Mutations in a minibinder against a bacterial DUF6895 domain-containing protein

The starting design is a 63-residue minibinder that lays its first helix across a mostly helical surface of a bacterial DUF6895 domain-containing protein. All structures and effects on binding are computed, not measured.

Target sequence: MTALLNAKDQKKMLDGLLMWLNSNMLHFCTPNEREFIGIHPEEIEPEITRKAFTELGLAIRFAQNSKKVCHHPVFIELKNKWIKNITDSSFFFDTKRRLRLFPHRTLAYATLRSLGIENKQVKHDLETVMSRNYMDRVERSAWDKLDMKYYTEIAQLPNDFPSYRRLFQDSILENLPSHSYAQNLDFYGLTHLIFHLSDFSKNDMKIIAGKKFEEIQEYIDATLCLCLIEQDWDLVQELLINQYCMRKTFTELDVYSASAIKDIQQPQGFIPGRNWVKNQHKDVNFDKNQHSFEDVYHPTILGLFLLILELKDTDE

Starting binder sequence: SMYKGPNNAKRVDYNTFMVRLLKYQVKMADKDGDDDLLAIFEAQLAQAQASLAKYQAKLAAEQ

Predicted structure:
């Protein structure tokens, strides 16, 4: 199997990613919501922070599958900070009232369960929300439903979502949209469908997709070219994870893409997103040493995720 | 990479991606029977192929 990066480059990238994530852990942490009872939710609910915290949690959960990552001393420090924050915070406060936070809370709980940490009250509250079928009362795309099905299953919570087969049939994987009108949200729907249907490469996508496999593979390759042209490093990384999920064999295009990600990784350890790259080209006063958390945290988590997937094969 | 290579190498990379994307788009426009889009993508593909050949020749000349 062709590797995306050699071992030296993998180690250098991993060390940088973990150092940045650990140094910036404060920016992932949510405020204590108990202090904001009676205040308008939009004034106290920084959506980006909850999304970032739970996505980091997902990466922490999957890092348990790689000895090189989970025994890395900087990762252990990062993991301990994450646990301390969710333990000391009000992250699960008001779970049965604030239903729009359900995906974030479910993902965070899945991470806690994977770390051997039980919380019977949180489990009960999440089960109560699912038992009331609130998710059926809101119009959602097939890929959003599939995300929620996957999250509830990795959290070991019961659910009544349609089967994965049915959700595949209702999704864009059945009718791939032309690049002439597909938007970035459609591409994130594509990448998430493949992540979760394959359980991040554990399930054989040739079996799952059947007759659609080659068509989906061709679409991923074309979309990767589009994202390389646009310098959308966040989507480039999601599409590389898709390539791993689809075939575990990387083409020359994939290897080029990973090398480009390695080259754009900054000395501080982060991988920049599209907005950072755009601002670099258009801002005369642009300082490459400065970055906004929201512009870089997600591509940086994806870099870690891709390395976890690569390294788990080399560990065992 | 597109951002760190010589100018000709950067343009070879860019046009390589454009050719691959446009070939897929031509295939899909043809499959969909969209003759107007097919003509547009075929013209853009010819332009990308000419640019690729041009910059490949310039890059080879830098040896």
């Amino acid at each position: 199997m062709t590797a995306l990066l050699n071992a030296k480059d993998q180690k250098k990238m991993l060390d940088g990613l973990l150092m940045w994530l650990n140094s910036n852990m404060l920016h992932f942490c949510t405020p204590n919501e108990r202090e904001f009872i009676g205040i308008h939710p939009e004034e106290i609910e920084p959506e980006i922070t909850r999304k970032a915290f739970t996505e980091l949690g997902l990466a922490i959960r999957f890092a348990q599958n790689s000895k090189k990552v989970c025994h890395h001393p900087v990762f252990i420090e990062l993991k301990n900070k994450w646990i301390k924050n969710i333990t000391d915070s009000s992250f699960f406060f008001d779970t049965k009232r604030r239903l729009r936070l359900f995906p974030h809370r479910t993902l965070a709980y899945a991470t806690l369960r994977s770390l051997g940490i039980e919380n019977k009250q949180v489990k009960h509250d999440l089960e109560t929300v699912m038992s009331r079928n609130y998710m059926d009362r809101v119009e959602r795309s097939a890929w959003d439903k599939l995300d929620m099905k996957y999250y509830t299953e990795i959290a070991q919570l019961p659910n009544d979502f349609p089967s994965y087969r049915r959700l595949f049939q209702d999704s864009i994987l059945e009718n791939l949209p032309s690049h002439s009108y597909a938007q970035n949200l459609d591409f994130y729907g594509l990448t998430h469908l493949i992540f979760h249907l394959s359980d991040f490469s554990k399930n054989d996508m040739k079996i799952i997709a059947g007759k659609k496999f080659e068509e989906i593979q061709e679409y991923i390759d074309a979309t990767l070219c589009l994202c390389l042209i646009e310098q959308d490093w966040d989507l480039v990384q999601e599409l590389l994870i898709n390539q791993y999920c689809m075939r575990k064999t990387f083409t020359e295009l994939d290897v080029y893409s990973a090398s480009a990600i390695k080259d754009i990784q900054q000395p501080q350890g982060f991988i920049p997103g599209r907005n950072w790259v755009k601002n670099q080209h258009k801002d005369v006063n642009f300082d490459k040493n400065q970055h906004s958390f929201e512009d870089v945290y997600h591509p940086t988590i994806l870099g870690l995720f891709l390395l976890i997937l690569e390294l788990k094969d080399t560990d065992e | 990479s597109m951002y760190k290579g010589p100018n000709n190498a950067k343009r070879v990379d860019y046009n390589t991606f454009m050719v691959r994307l446009l070939k897929y788009q031509v295939k899909m426009a043809d499959k969909d029977g969209d003759d107007d889009l097919l003509a547009i993508f075929e013209a853009q593909l010819a332009q990308a192929q000419a640019s690729l050949a041009k910059y490949q020749a310039k890059l080879a000349a830098e040896q």

Below, residues with three-digit numbers belong to the target and all others to the binder. Tyr14, Phe17, Met18, Arg20 and Leu21 cover a largely nonpolar patch around Cys225 and Ile229. On one side, Tyr24 rests against Tyr219 and Lys27 pairs with Glu218. On the other, Asp13 hydrogen-bonds to Tyr256, while Tyr3, in the N-terminal loop, reaches Gln231 and His281. Each trial mutates the best design so far, called the template.

Trial 1 makes p.Leu21Ile in the first helix, where leucine lies against Ala222 and Leu226. For this variant, predicted binding is far worse. No reliable pose emerges. The two side chains are equal in size, so isoleucine's branching near the backbone may suit the site or the helix poorly.

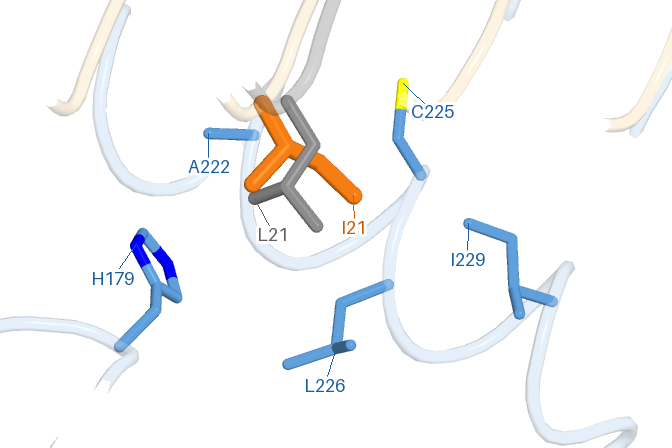
p.Leu21Ile near Ala222 and Leu226, with the old side chain gray, the new one orange and target residues blue. These views use one predicted model apiece and draw its polar contacts as dashes; only those that persist from model to model count as bonds in the text.

Trial 2 combines p.Met18Val, p.Tyr24Phe and p.Lys27His. Met18 touches Ile229, Tyr24 sits among His179, Glu218, Tyr219 and Ala222, and Lys27 forms a salt bridge with Glu218. With these mutations, modelled binding weakens sharply. The binder cannot be placed confidently, and the loss of nonpolar reach, a hydroxyl or a positive charge could each contribute.

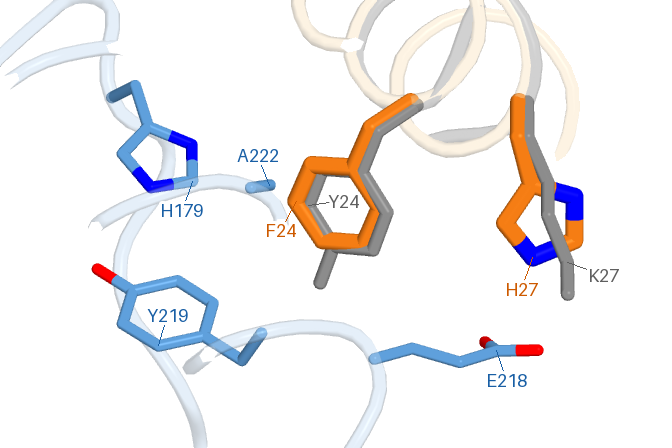
p.Tyr24Phe and p.Lys27His, overlaid on the template pose beside target His179, Glu218, Tyr219 and Ala222.

Trial 3 places p.Lys4Phe in the loop, where lysine has no stable target contact. The prediction flags this variant as probably tighter, and it becomes the template. Phe4 makes no stable contact either, so direct packing does not explain the gain.

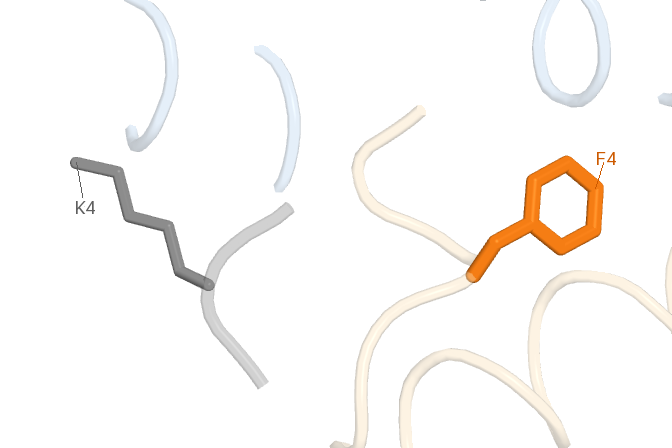
p.Lys4Phe, with no target residue near enough to draw.

Trial 4 tests p.Gly5Asp at the next loop position, also without lasting target contact. Introducing it is expected to raise binding, and it is carried forward. Asp5 does not engage the target, but its neighbours shift. Tyr3 leaves Leu228, gains a backbone hydrogen bond to Gln231 and settles against Trp233 and Ala260, while Met2 leaves Trp233. Replacing flexible glycine may favor this loop arrangement.

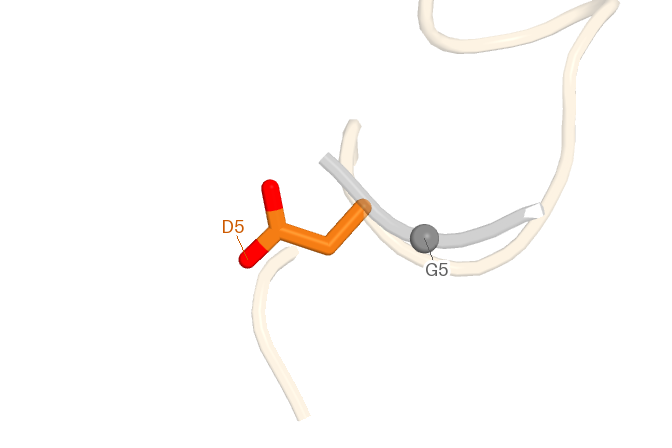
p.Gly5Asp, with no target residue within drawing range.

Trial 5 makes p.Tyr3Trp. The tyrosine now nestles among Gln231, Trp233, Ala260, Asp263 and Ile264, hydrogen-bonding to Asp263 and, through backbone, to Gln231. Computed binding trails far behind that of the template. Trp3 instead bonds to the backbone of Leu228 and Ile229, and Phe4 loses the contacts it has in the template with Leu228, Gln231 and Tyr256. The larger ring apparently displaces the loop, and new bonds from Ser1 and Met2 do not compensate.

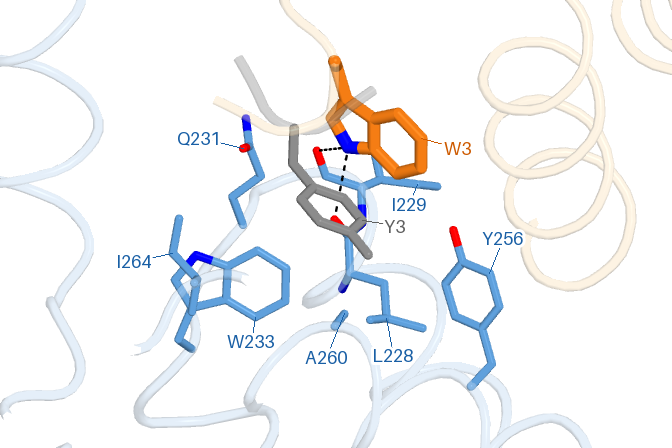
p.Tyr3Trp among target Leu228, Ile229, Gln231 and Trp233.

Trial 6 introduces p.Phe17Leu in the first helix, where the ring covers Cys225, Leu228, Ile229, Leu253 and Tyr256. Following this mutation, the modelled complex shows impaired binding. Leu17 no longer reaches Leu253 or Tyr256, and Tyr3 loses its bonds to Gln231 and Asp263 and its contact with Ala260. In this template, the smaller side chain may loosen both helix and loop.

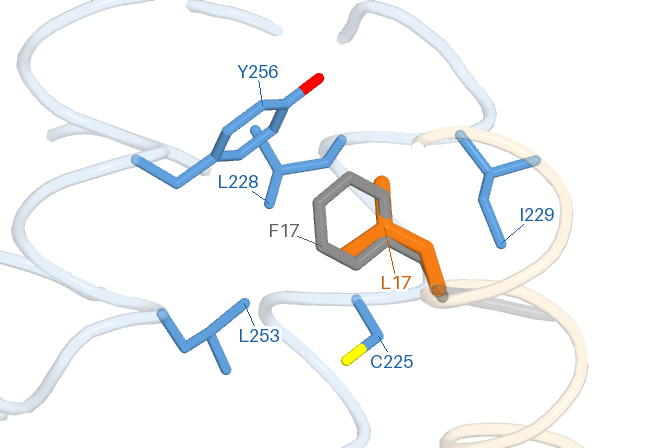
p.Phe17Leu against target Cys225, Leu228, Ile229, Leu253 and Tyr256.

Trial 7 joins p.Met2Glu and p.Lys10Leu to p.Phe17Leu. Met2 grazes Gln231 and His281, Lys10 brushes Tyr256 and Asp263, and Phe17 covers the nonpolar patch. For this variant, the interface is predicted to bind far worse. Glu2 and Leu10 hold no contacts, Leu17 keeps Cys225, Leu228 and Ile229, and Tyr3 pulls away from Gln231 and Trp233. The added mutations seem to deepen the loss, perhaps by making the binder more negative near Asp263.

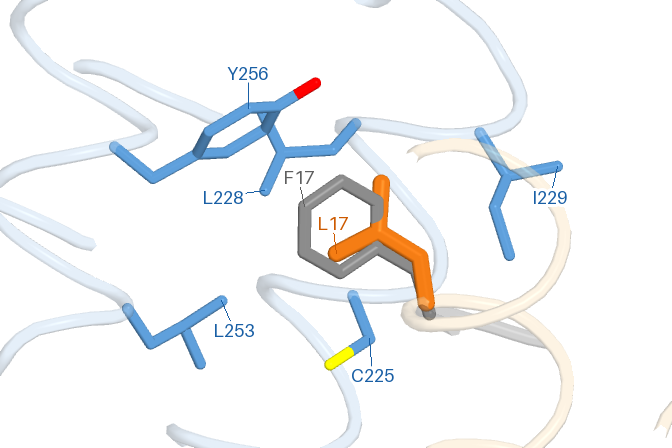
p.Phe17Leu, one of this trial's mutations, with target Cys225, Leu228 and Ile229.

Trial 8 combines p.Tyr3His, p.Lys10Phe and p.Lys31His. Tyr3 occupies its site by Trp233, whereas Lys10 only skims Tyr256 and Asp263, and Lys31 skims Glu215. With these mutations, computed binding weakens greatly. His3 drifts toward His281, Phe10 grazes Gln231, and His31 has no stable partner. Phe4 trades its contacts for His281, suggesting a dislodged loop, though no single mutation can be blamed.

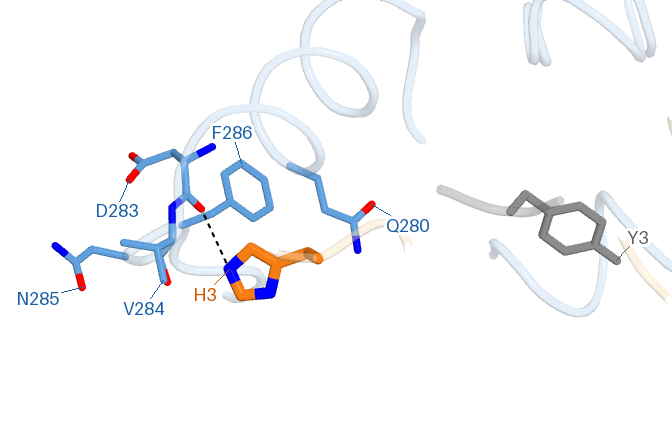
p.Tyr3His near target Gln280, Asp283, Val284 and Phe286.

Trial 9 makes p.Tyr3Glu, p.Phe4Val and p.Gln25Tyr. Tyr3 and Phe4 both lie against Gln231 and its surroundings, while Gln25 lightly touches His179 and Ser180. The prediction marks the variant as probably much looser than the template. Tyr25 hydrogen-bonds to His179, but Glu3 and Val4 disengage, Phe17 loses Cys225, and Tyr24 loses His179. Removing both loop rings plausibly outweighs the new bond.

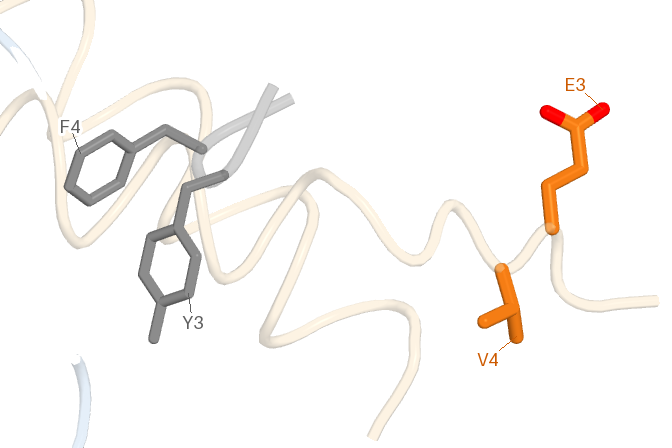
p.Tyr3Glu and p.Phe4Val, with no target residue close enough to show.

Trial 10 tests p.Met2Ser, where methionine only brushes Gln231 and His281. Introducing it is predicted to leave binding about the same, and the template is unchanged. Ser2 hydrogen-bonds to Gln231, but such a bond near a chain end may gain little over bonding to water.

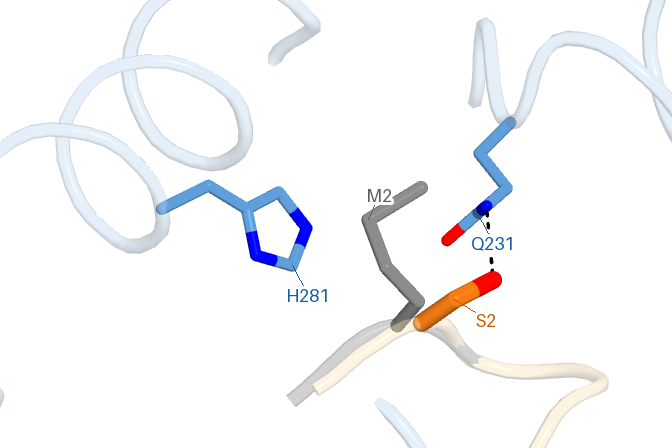
p.Met2Ser beside target Gln231 and His281.

Trial 11 combines p.Phe4Ile, p.Tyr14Leu and p.Tyr24Lys. Phe4 contacts Leu228, Gln231 and Tyr256, Tyr14 leans on Ile229, and Tyr24 fills the site by Tyr219. Predicted binding falls far short of the template's. No dependable pose is found. Losing broad aromatic surfaces is a likely cause, but the individual effects cannot be separated.

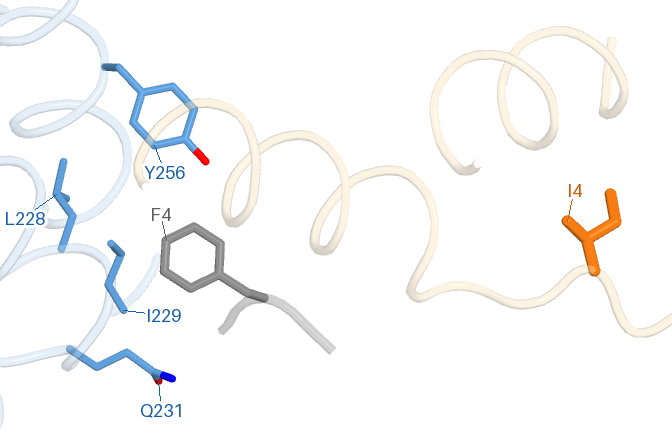
p.Phe4Ile, overlaid on the template pose near target Leu228, Gln231 and Tyr256.

Trial 12 makes p.Leu21Glu, where leucine now touches His179, Ala222 and Leu226. Following this mutation, the complex shows severely impaired binding in the prediction. The pose is uncertain, but burying a carboxylate against nonpolar residues should be costly. Together with the isoleucine result, this suggests that both shape and hydrophobicity matter here.

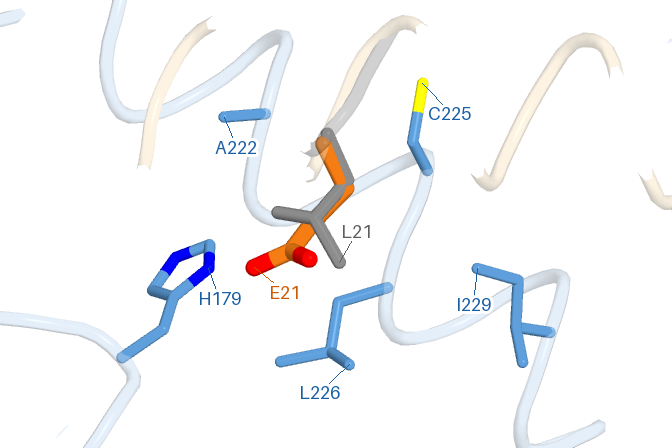
p.Leu21Glu with target His179, Ala222 and Leu226.

Trial 13 tests p.Tyr3Phe, removing the hydroxyl from the residue that bonds to Asp263. For this variant, computed binding is far worse. Phe3 holds no stable contact, and Phe4 loses Leu228 and Tyr256. The hydroxyl probably helps to seat the ring and thereby the loop.

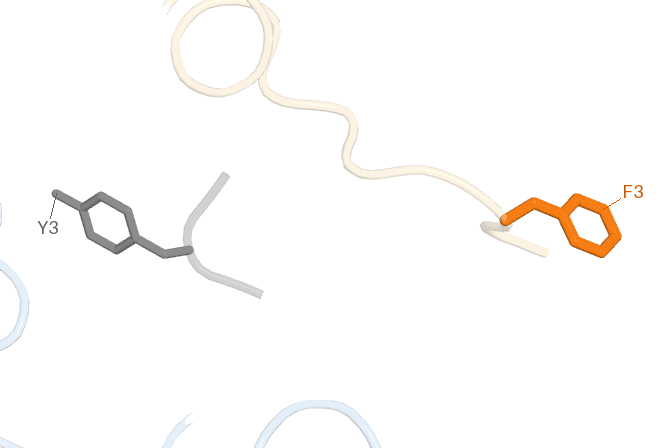
p.Tyr3Phe, with no target residue near enough to appear.

Trial 14 makes p.Tyr3Thr, exchanging the ring beside Trp233 and Ile264 for a short hydroxyl-bearing side chain. With this mutation, predicted binding weakens steeply. Thr3 disengages, and Phe4 again loses Leu228 and Tyr256. A hydroxyl seems insufficient without tyrosine's reach and packing surface.

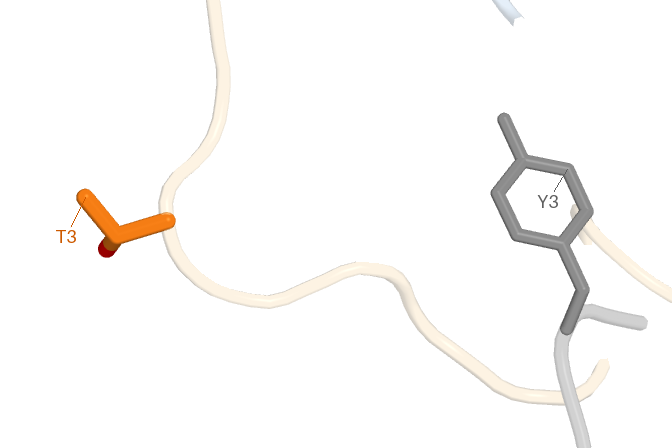
p.Tyr3Thr, with no target residue in drawing range.

Trial 15 combines p.Pro6Lys, p.Phe17Leu and p.Phe41His. Pro6, in the loop, has no stable contact, Phe17 covers the nonpolar patch, and Phe41, in the second helix, grazes Ser180. Introducing them is expected to raise binding, and all three enter the template. Lys6 remains unengaged, Leu17 touches Cys225, Leu228 and Ile229, and His41 hydrogen-bonds to Ser180. Since p.Phe17Leu alone is unfavorable, the gain may come from the new bond, a loop freed of proline, or the combination.

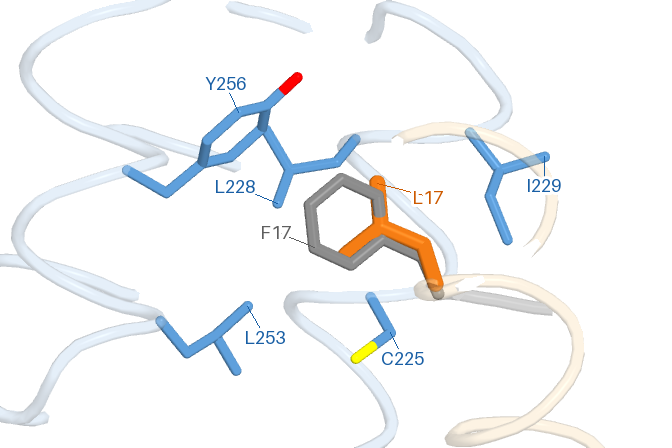
p.Phe17Leu from this combination, beside target Cys225, Leu228, Ile229, Leu253 and Tyr256.

Trial 16 makes p.Tyr14Asn, p.Arg20Glu and p.Leu37Tyr. Tyr14 rests on Ile229, Arg20 on Cys225 and Leu253, and Leu37, in the second helix, on Ser180. Modelled binding lags far behind that of the template. No trustworthy pose results. Lost packing, repulsion between Glu20 and nearby Asp221, or crowding at Ser180 are all possible causes.

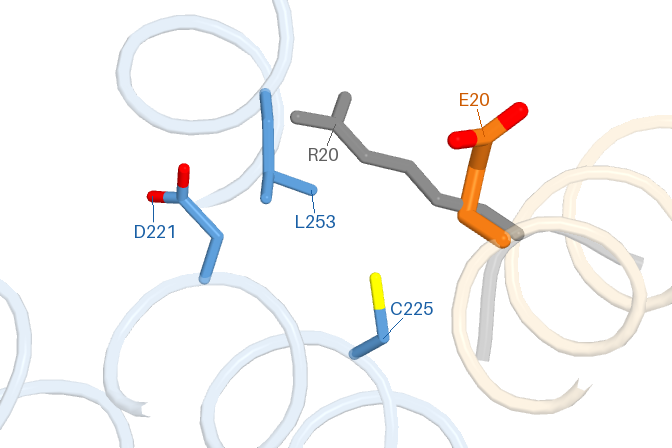
p.Arg20Glu near target Asp221, Cys225 and Leu253.

The best design comes from trial 15 and carries p.Lys4Phe, p.Gly5Asp, p.Pro6Lys, p.Phe17Leu and p.Phe41His. It is predicted to bind far better than the starting design, with a confidently modelled interface.

Final binder sequence: SMYFDKNNAKRVDYNTLMVRLLKYQVKMADKDGDDDLLAIHEAQLAQAQASLAKYQAKLAAEQ

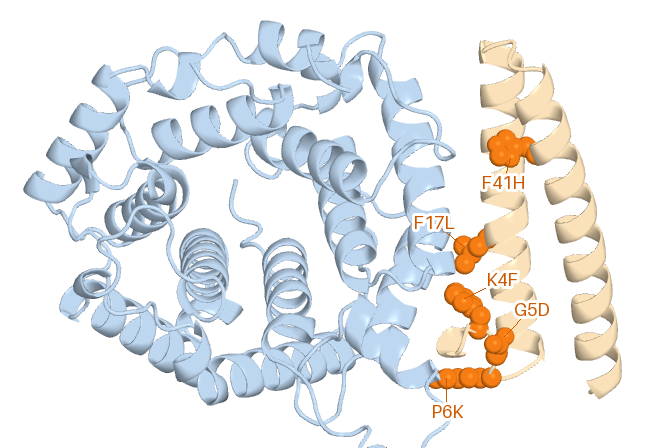
The final complex, with the target pale blue, the binder pale orange and side chains that differ from the start as orange spheres.

The predictions favor a helix covering the target's nonpolar patch, with an anchored loop beside it. In the loop, they favor tyrosine at position 3, offering a ring to Trp233 and a hydrogen bond to Asp263, followed by phenylalanine against Leu228 and Gln231. Aspartate at position 5 appears to help indirectly, and position 2 tolerates serine. In the helix, they favor leucine at position 21 and a nonpolar residue at 17, where leucine is part of a gain only alongside Lys6 and His41.

The best design also keeps Tyr14 and Met18 on Ile229, Arg20 on Cys225, Tyr24 by Tyr219 and Leu37 on Ser180, with polar links from Asp13 to Tyr256, Lys27 to Glu218 and His41 to Ser180, although none of these is tested alone. The predictions disfavor replacing Tyr3, even with another aromatic residue, placing isoleucine or a negative charge at position 21, and altering several established contacts at once.